# Substitutions in a minibinder against translation initiation factor 1

The target is bacterial translation initiation factor 1 (EIF-1/SUI1).

Target sequence: MPVTDGIVRVSRETKGRNGKGVTLVKGLGLEPVALAQLGKQLKAACGSGGTTKDGVIEVQGDHCERVIGWLQARGHTVKRAGG

Starting binder sequence: HSRAELLRRVRLYKRILRRINRRIRILDRIVDILLEIYDRTTSRRIRRRASRLVVRTEAIIFRLNRLKDSVEDKMQEVKEMLQ

Here is the predicted structure of the unmutated complex.
């Protein structure tokens, strides 16, 4: 199990020339399958595509508030990370 | 650059993006199937194999999303030339 400080960090990044948003979720401390399962649920909740890799869930679009709320409702301690 | 040439480039990029998106959708469905197998099997061997395939498939999706980002950036650059 990956070691974490117990805080899930959600941030927005921009990609490319037109400022397209990507929402990143870090610090979950999940094994790869559990990470993929949670990523699937987050993508469905946001109605967006994305990927999971190396402990990070990436959701296309600007979904920080939705993702933070979704994670908090499921018992996670969540912090908005700066971008 | 002629306007006709720039419009042709945009159409090419749109076709490439449609193909990338289709491949991502297929791979997302494969991950769903693998996660179902992982959840339902009683075999440790099958569970380990499903887990490895999830990781591999998610890695492919990650790379396709990076390619998609790159193509979208190039297309936006051409669209800015048309304005």
């Amino acid at each position: 199990m990956p070691v974490t400080d117990g805080i899930v960090r959600v941030s927005r990044e921009t990609k490319g020339r037109n400022g397209k948003g990507v929402t990143l979720v870090k610090g979950l401390g999940l094994e790869p399958v559990a990470l993929a399962q949670l990523g699937k649920q987050l993508k469905a909740a946001c109605g967006s595509g994305g990927t999971t890799k190396d402990g990070v869930i990436e959701v296309q679009g600007d979904h920080c508030e939705r993702v933070i709320g979704w994670l908090q409702a499921r018992g996670h301690t969540v912090k908005r990370a700066g971008g | 650059h002629s306007r006709a040439e720039l419009l042709r480039r945009v159409r090419l990029y749109k076709r490439i993006l449609r193909r990338i998106n289709r491949r991502i959708r297929i791979l997302d469905r494969i991950v769903d199937i693998l996660l179902e197998i992982y959840d339902r099997t009683t075999s440790r061997r099958i569970r380990r194999r499903a887990s490895r395939l999830v990781v591999r498939t998610e890695a492919i999706i990650f790379r396709l999303n990076r390619l998609k980002d790159s193509v979208e950036d190039k297309m936006q650059e051409v669209k800015e030339m048309l304005q």

All structures here are predicted, and every change in binding is a model's assessment of them, not a measurement.

Round 1. L35Y + E72Q changes both helices of the starting binder. Leu35, on helix 1, lies against target Ala36 and Gln37, while Glu72, on helix 2, forms a salt bridge with target Lys20. Predicted affinity is much lower, and the starting design remains the current lead. The variant cannot be placed reliably on the target. Tyrosine may be too bulky for the site, or the lost charge may matter.

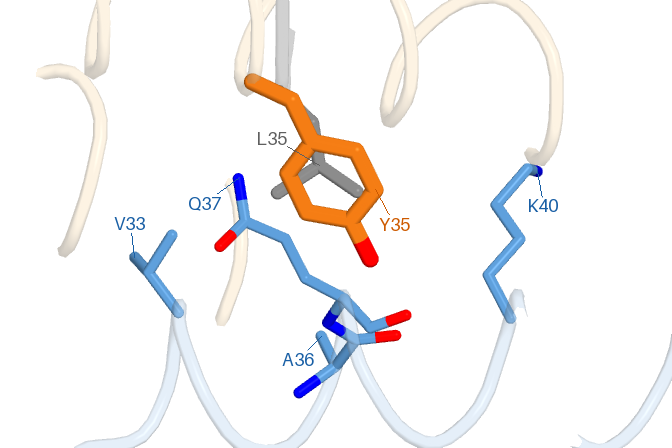
L35Y beside target Val33, Ala36, Gln37 and Lys40, with the old side chain gray, the new one orange and the target's residues blue. The close-ups each come from a single predicted structure, whose polar contacts are dashed; the text follows the consensus of the predictions, so the two can differ.

Round 2. F62W enlarges a helix 2 phenylalanine that rests on target strand residues Thr51 and Lys53 and has a backbone hydrogen bond to that threonine. The substitution is predicted to be beneficial, and this variant becomes the current lead. Trp62 covers the same residues without the hydrogen bond, and binder Ile61 now meets target Thr51 too. The broader indole probably buries more of the strand's exposed surface.

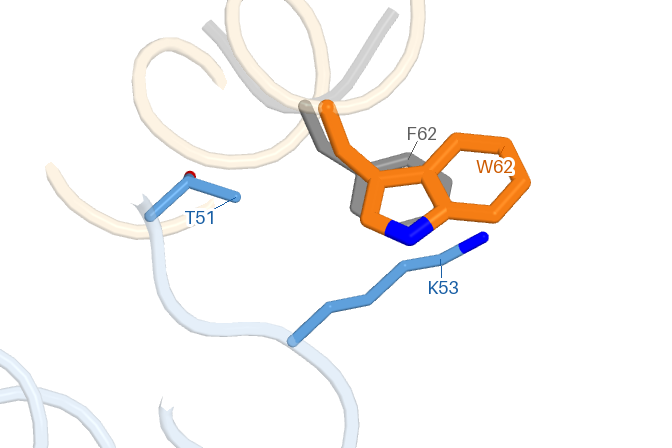
F62W with target Thr51 and Lys53.

Round 3. D28N + D73E is made with Trp62 in place. Binder Asp28, on helix 1, pairs with target Lys43. Asp73, on helix 2, sits against target loop residues Gly16 and Arg17 and hydrogen-bonds to the arginine's backbone. Predicted affinity is far lower. Asn28 only grazes the lysine, and Glu73 keeps its packing against the arginine but loses the glycine contact and the hydrogen bond. Either the missing salt bridge or the poorer loop fit could be responsible.

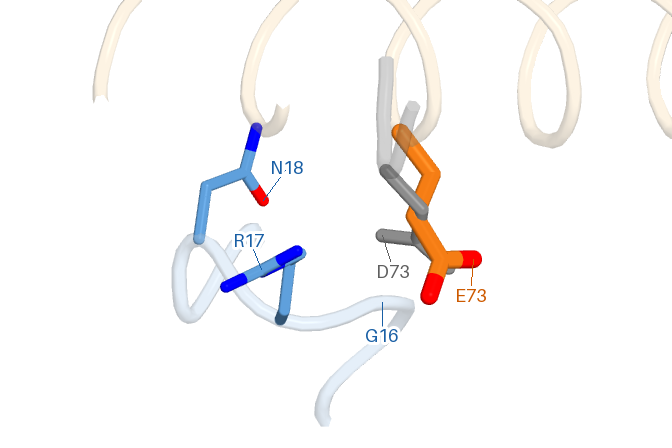
D73E beside target Gly16, Arg17 and Asn18.

Round 4. L35Y + K68E replaces binder Leu35, which touches target Gln37 in the current lead, and Lys68, a helix 2 residue with no consistent partner. The pair is predicted to be strongly deleterious, and again no reliable binding arrangement emerges. Tyr35 is the common factor with round 1, suggesting that a large ring fits poorly against the target helix.

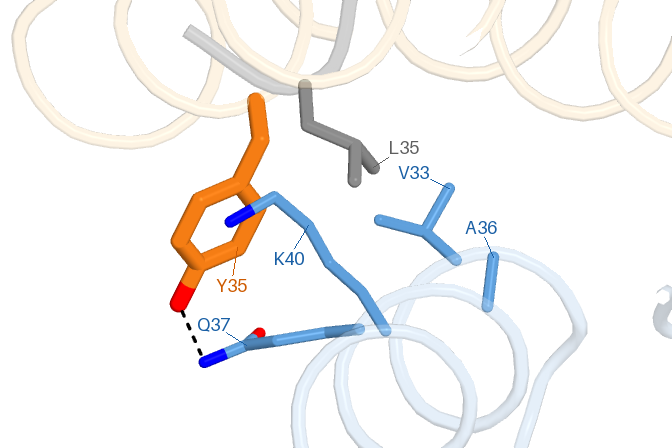
L35Y with target Val33, Ala36, Gln37 and Lys40.

Round 5. L7R puts a charge near the start of binder helix 1, where Leu7 makes no lasting contact with the target. Predicted affinity is essentially unchanged, so the substitution is not kept. Arg7 finds no partner either, presumably because it lies too far from the interface.

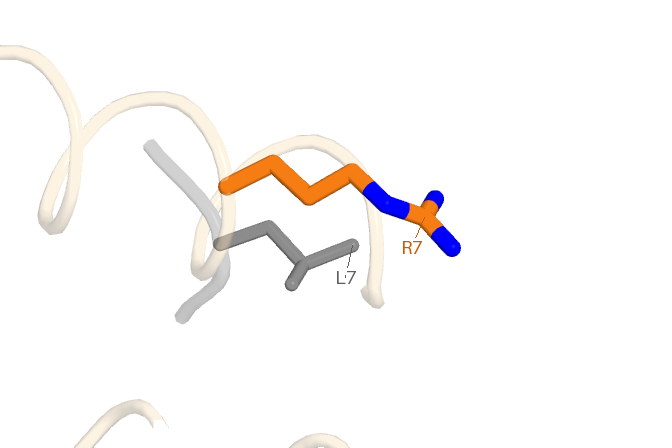
L7R, with no target residue near enough to be drawn.

Round 6. K68E alone reverses the charge of the binder's unpaired Lys68. It is predicted to be neutral, and the current lead stands. Glu68 also stays free of the target. This points to L35Y as the damaging substitution in round 4.

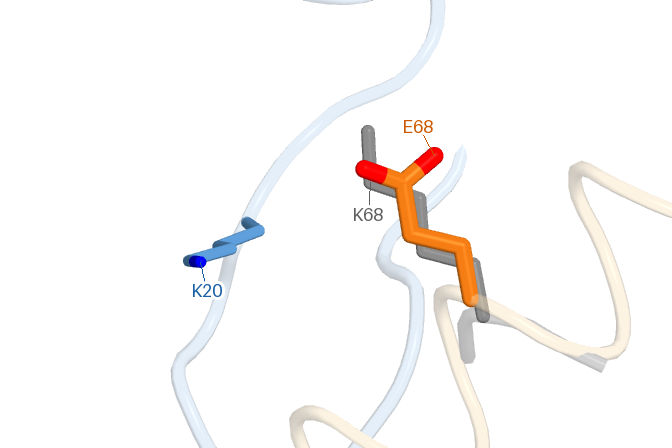
K68E with target Lys20.

Round 7. Y38W + D73E alters binder Tyr38, which leans from helix 1 onto target Val33, and Asp73, which holds the target loop at Gly16 and Arg17. Predicted affinity stays about level, and neither is retained. Trp38 still covers the valine, Glu73 keeps only its packing against the arginine, and binder Asp39 loses its hydrogen bond to target Gln37. Since Glu73 is tolerated here, D28N becomes the likelier cause of the drop in round 3, although Trp38 could be masking a cost.

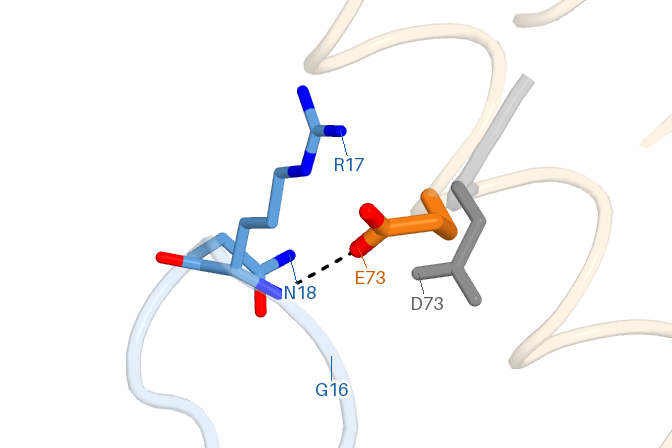
D73E and the target loop residues Gly16, Arg17 and Asn18.

Round 8. E77D shortens an acid late in binder helix 2 that forms a salt bridge with target Arg17. The change is predicted to be neutral and is not adopted. Asp77 preserves the bridge, probably because the long, flexible arginine can reach either acid.

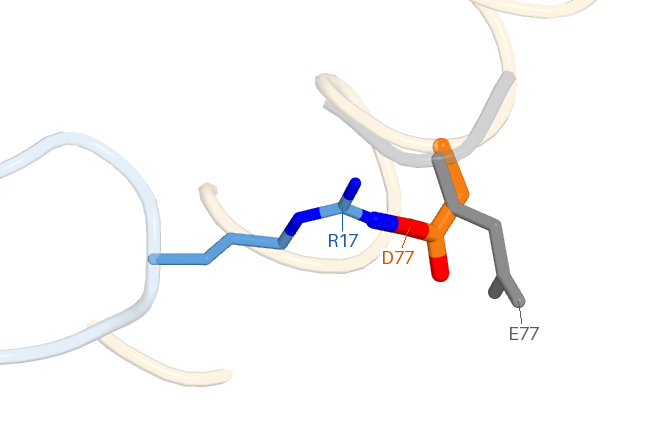
E77D with target Arg17.

Round 9. D28E + L35A lengthens the binder acid paired with target Lys43 and trims the leucine lying against target Gln37. Predicted affinity is lower. Both new residues keep those partners, and binder Val54 picks up target Val33. However, binder Glu58 loses its backbone hydrogen bond to target Thr51, binder Ile61 leaves that threonine, and binder Asp73 leaves target Gly16. The helix 1 changes may shift how helix 2 sits, but their effects cannot be separated.

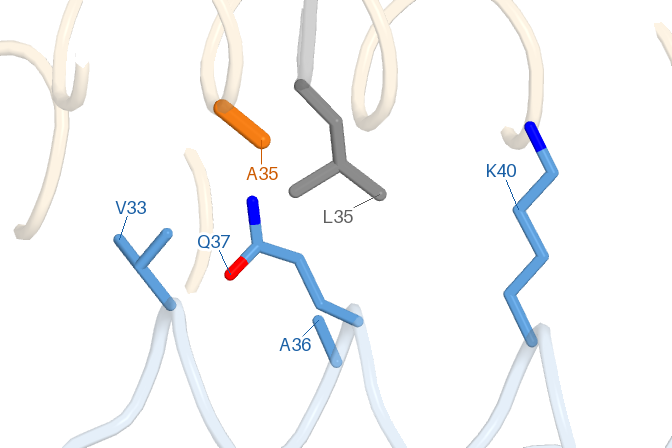
L35A beside target Val33, Ala36, Gln37 and Lys40.

Round 10. Q76G removes a binder side chain that rests on target Asn18 near the end of helix 2. There is no appreciable change in predicted affinity, and the current lead keeps its glutamine. Gly76 has no stable contact with the target, so this peripheral packing seems to contribute little.

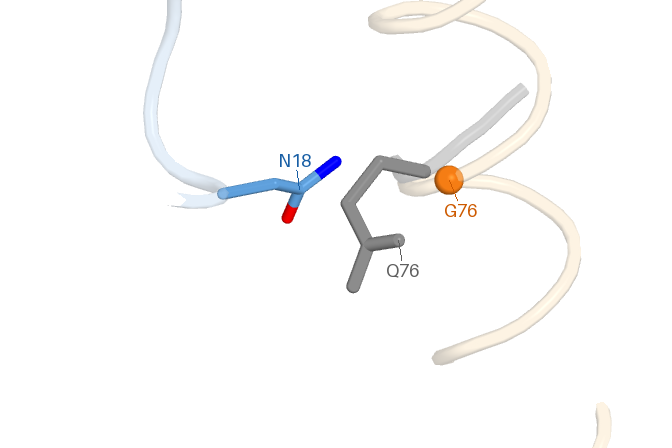
Q76G with target Asn18.

Round 11. D39P + D73M replaces binder Asp39, which hydrogen-bonds from helix 1 to target Gln37, and Asp73, the partner of target Gly16 and Arg17. Together they are predicted to be neutral and are set aside. Pro39 disengages and Met73 only brushes the glycine, while binder Glu58 trades a hydrogen bond to the backbone of target Thr52 for one to target Thr51. Both aspartates appear dispensable. Proline usually disrupts a helix, but may be tolerated near the end of this one.

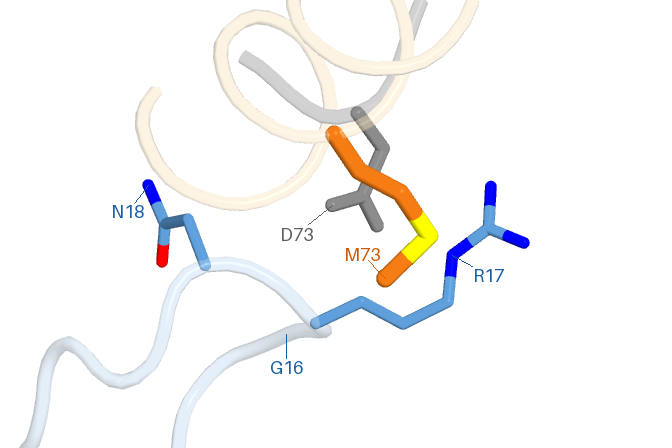
D73M beside target Gly16, Arg17 and Asn18.

Round 12. D32Y + L35I changes adjacent turns of binder helix 1, where Asp32 packs and forms a salt bridge with target Lys40, and Leu35 meets target Gln37. The combination is predicted to be deleterious. Tyr32 still lies against the lysine but cannot pair with its charge. Ile35 spreads over target Val33, Ala36 and Gln37, and binder Val54 and Glu58 gain contacts too. The added contacts may fail to repay the lost bridge, or the β-branched isoleucine may suit the helix less well.

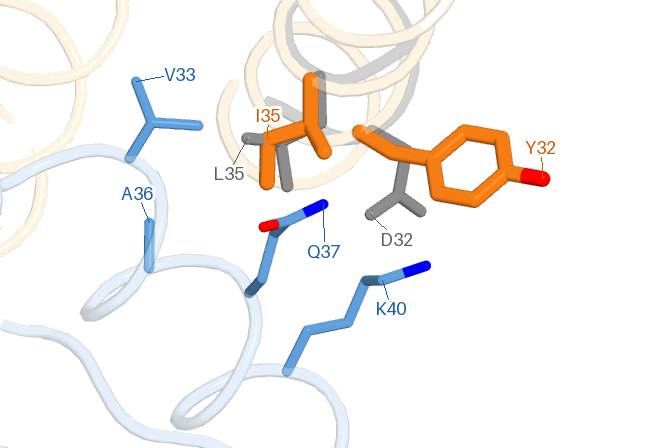
D32Y + L35I with target Val33, Ala36, Gln37 and Lys40.

Round 13. K68D puts a short acid in place of binder Lys68, which has no regular target partner. Predicted affinity is about the same, leaving the current lead in place. Asp68 remains unengaged, as Glu68 did, so charge at this position appears unimportant.

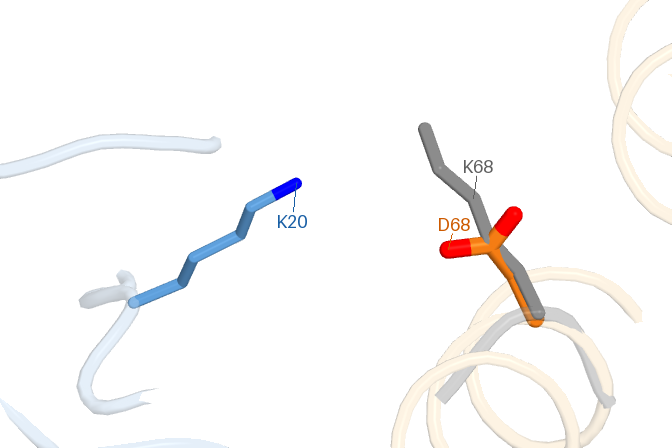
K68D with target Lys20.

Round 14. R66M + D73Q removes charges from binder helix 2, where Arg66 forms a salt bridge with the target's Glu58 and Asp73 fits against target Gly16 and Arg17. Predicted affinity is lower for this variant. Met66 finds no partner, and Gln73 only skims the loop. Given the tolerance at position 73 in rounds 7 and 11, the missing arginine is the more plausible cause.

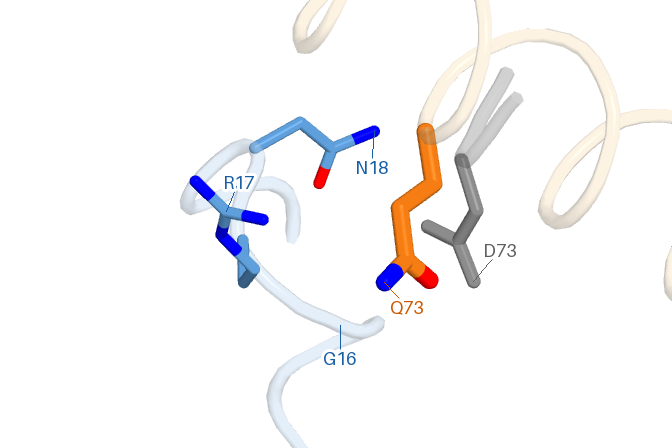
D73Q beside target Gly16, Arg17 and Asn18.

Round 15. R66Y changes only the binder arginine that pairs with target strand residue Glu58. It is predicted to be deleterious. Tyr66 does not settle on the target. Binder Trp62 gains contact with target Thr52, but binder Asp32 and Asp73 lose their packing against target Lys40 and Arg17, respectively. Neither methionine nor tyrosine can complement the glutamate's charge, which supports a role for the salt bridge.

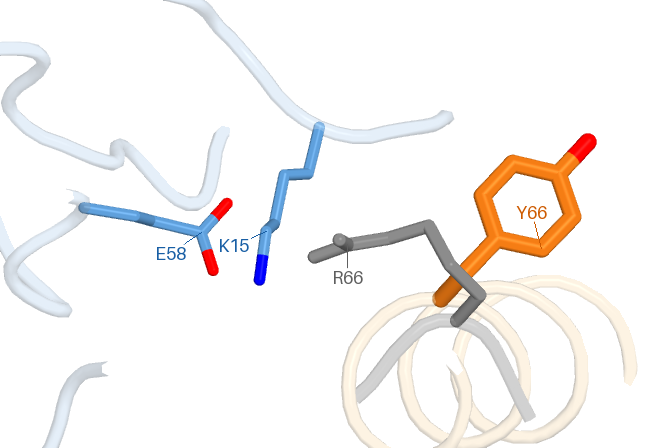
R66Y with target Lys15 and Glu58.

Round 16. A4G + Q76G introduces glycine at binder Ala4, which is off the interface on helix 1, and at Gln76, which touches target Asn18. The pair is predicted to be neutral and is not carried forward. Gly4 stays clear of the target, Gly76 has marginal contact with the asparagine, and binder Glu72 gains a backbone hydrogen bond to it. Extra flexibility near the binder's ends seems to cost little in the model.

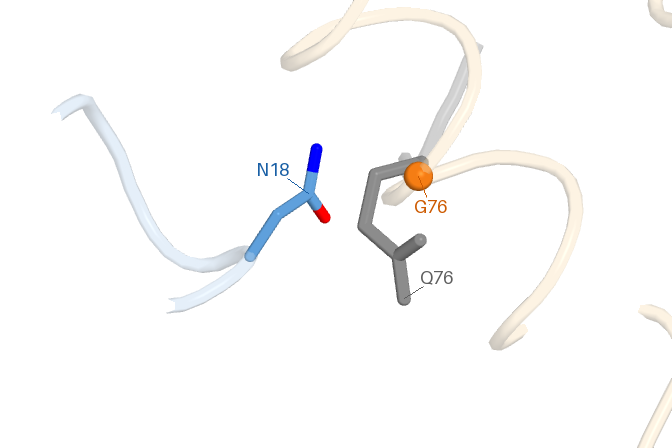
Q76G beside target Asn18.

Round 17. E58W + E80L replaces acids on binder helix 2. The binder's Glu58 has a backbone hydrogen bond to target Thr51 and also bonds to the backbone and side chain of target Thr52, while Glu80 pairs with target Arg17. Predicted affinity is much lower. No dependable complex is obtained, so there are no new contacts to interpret. Forcing an indole into the polar network along the strand is a plausible cause, but losing the Glu80 bridge may contribute.

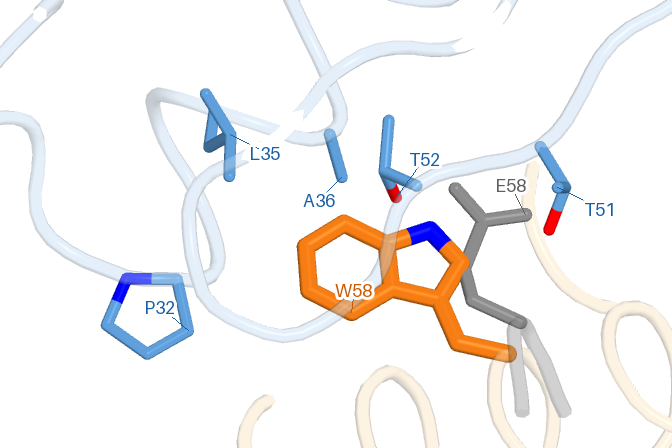
E58W among target Pro32, Leu35, Ala36, Thr51 and Thr52.

Round 18. S51T + N65Y enlarges helix 2 residues that scarcely reach the target: Ser51 near target Val33, and Asn65 near target Thr51, Glu58 and Gln60. Predicted affinity is higher, and both substitutions enter the current lead. The binder's new Thr51 sits against the valine, while Tyr65 lies over target Gly50 and Gln60 and hydrogen-bonds to the glycine's backbone. Binder Glu58 exchanges its bond to the backbone of target Thr52 for one to target Thr51. Filling loosely occupied space probably explains the gain, though neither substitution can be credited alone.

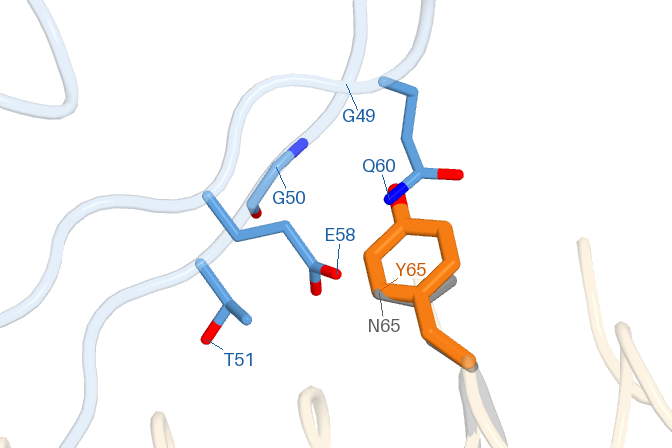
N65Y with target Gly49, Gly50, Thr51, Glu58 and Gln60.

The best design overall carries S51T + F62W + N65Y. Its predicted affinity is much higher than that of the starting design, and its interface is modelled with confidence.

Final binder sequence: HSRAELLRRVRLYKRILRRINRRIRILDRIVDILLEIYDRTTSRRIRRRATRLVVRTEAIIWRLYRLKDSVEDKMQEVKEMLQ

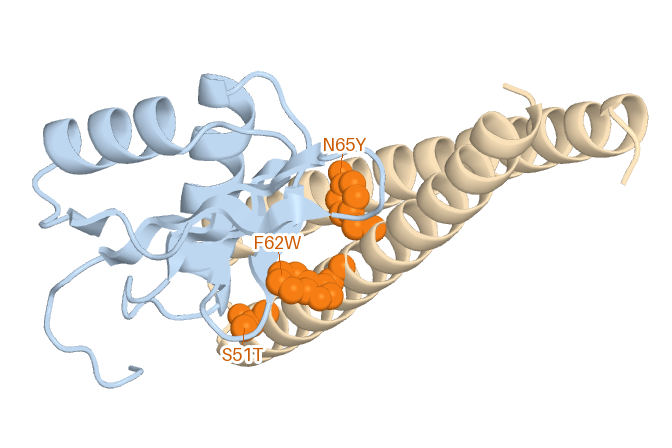
The final complex, with the target pale blue, the binder pale orange and the side chains that differ from the start shown as orange spheres.

The predictions favor a binder whose helix 2 covers the target strand from Gly50 to Lys53. Tryptophan at binder position 62 is the one improvement seen in isolation, with Ile61 packing alongside it. Tyrosine at 65 and threonine at 51 are favored as a pair, apparently turning near misses into close contacts. Binder Glu58 supplies hydrogen bonds to the same strand and probably needs to stay polar.

Around this patch, the predictions favor complementary charges. The clearest case is binder Arg66 opposite target Glu58. Acids at binder positions 28 and 32, facing target Lys43 and Lys40, also appear useful, though that evidence comes from paired substitutions. Against the target helix, no tested variant at binder position 35 matches leucine in predicted affinity. Binder positions 4, 7 and 68 tolerate the changes tried, as do 38, 39, 73, 76 and 77 in at least some variants, despite touching the target. The changes to avoid are a bulky ring at 35, loss of the positive charge at 66 and, less certainly, uncharged or aromatic replacements for the acids at 28, 32 and 58.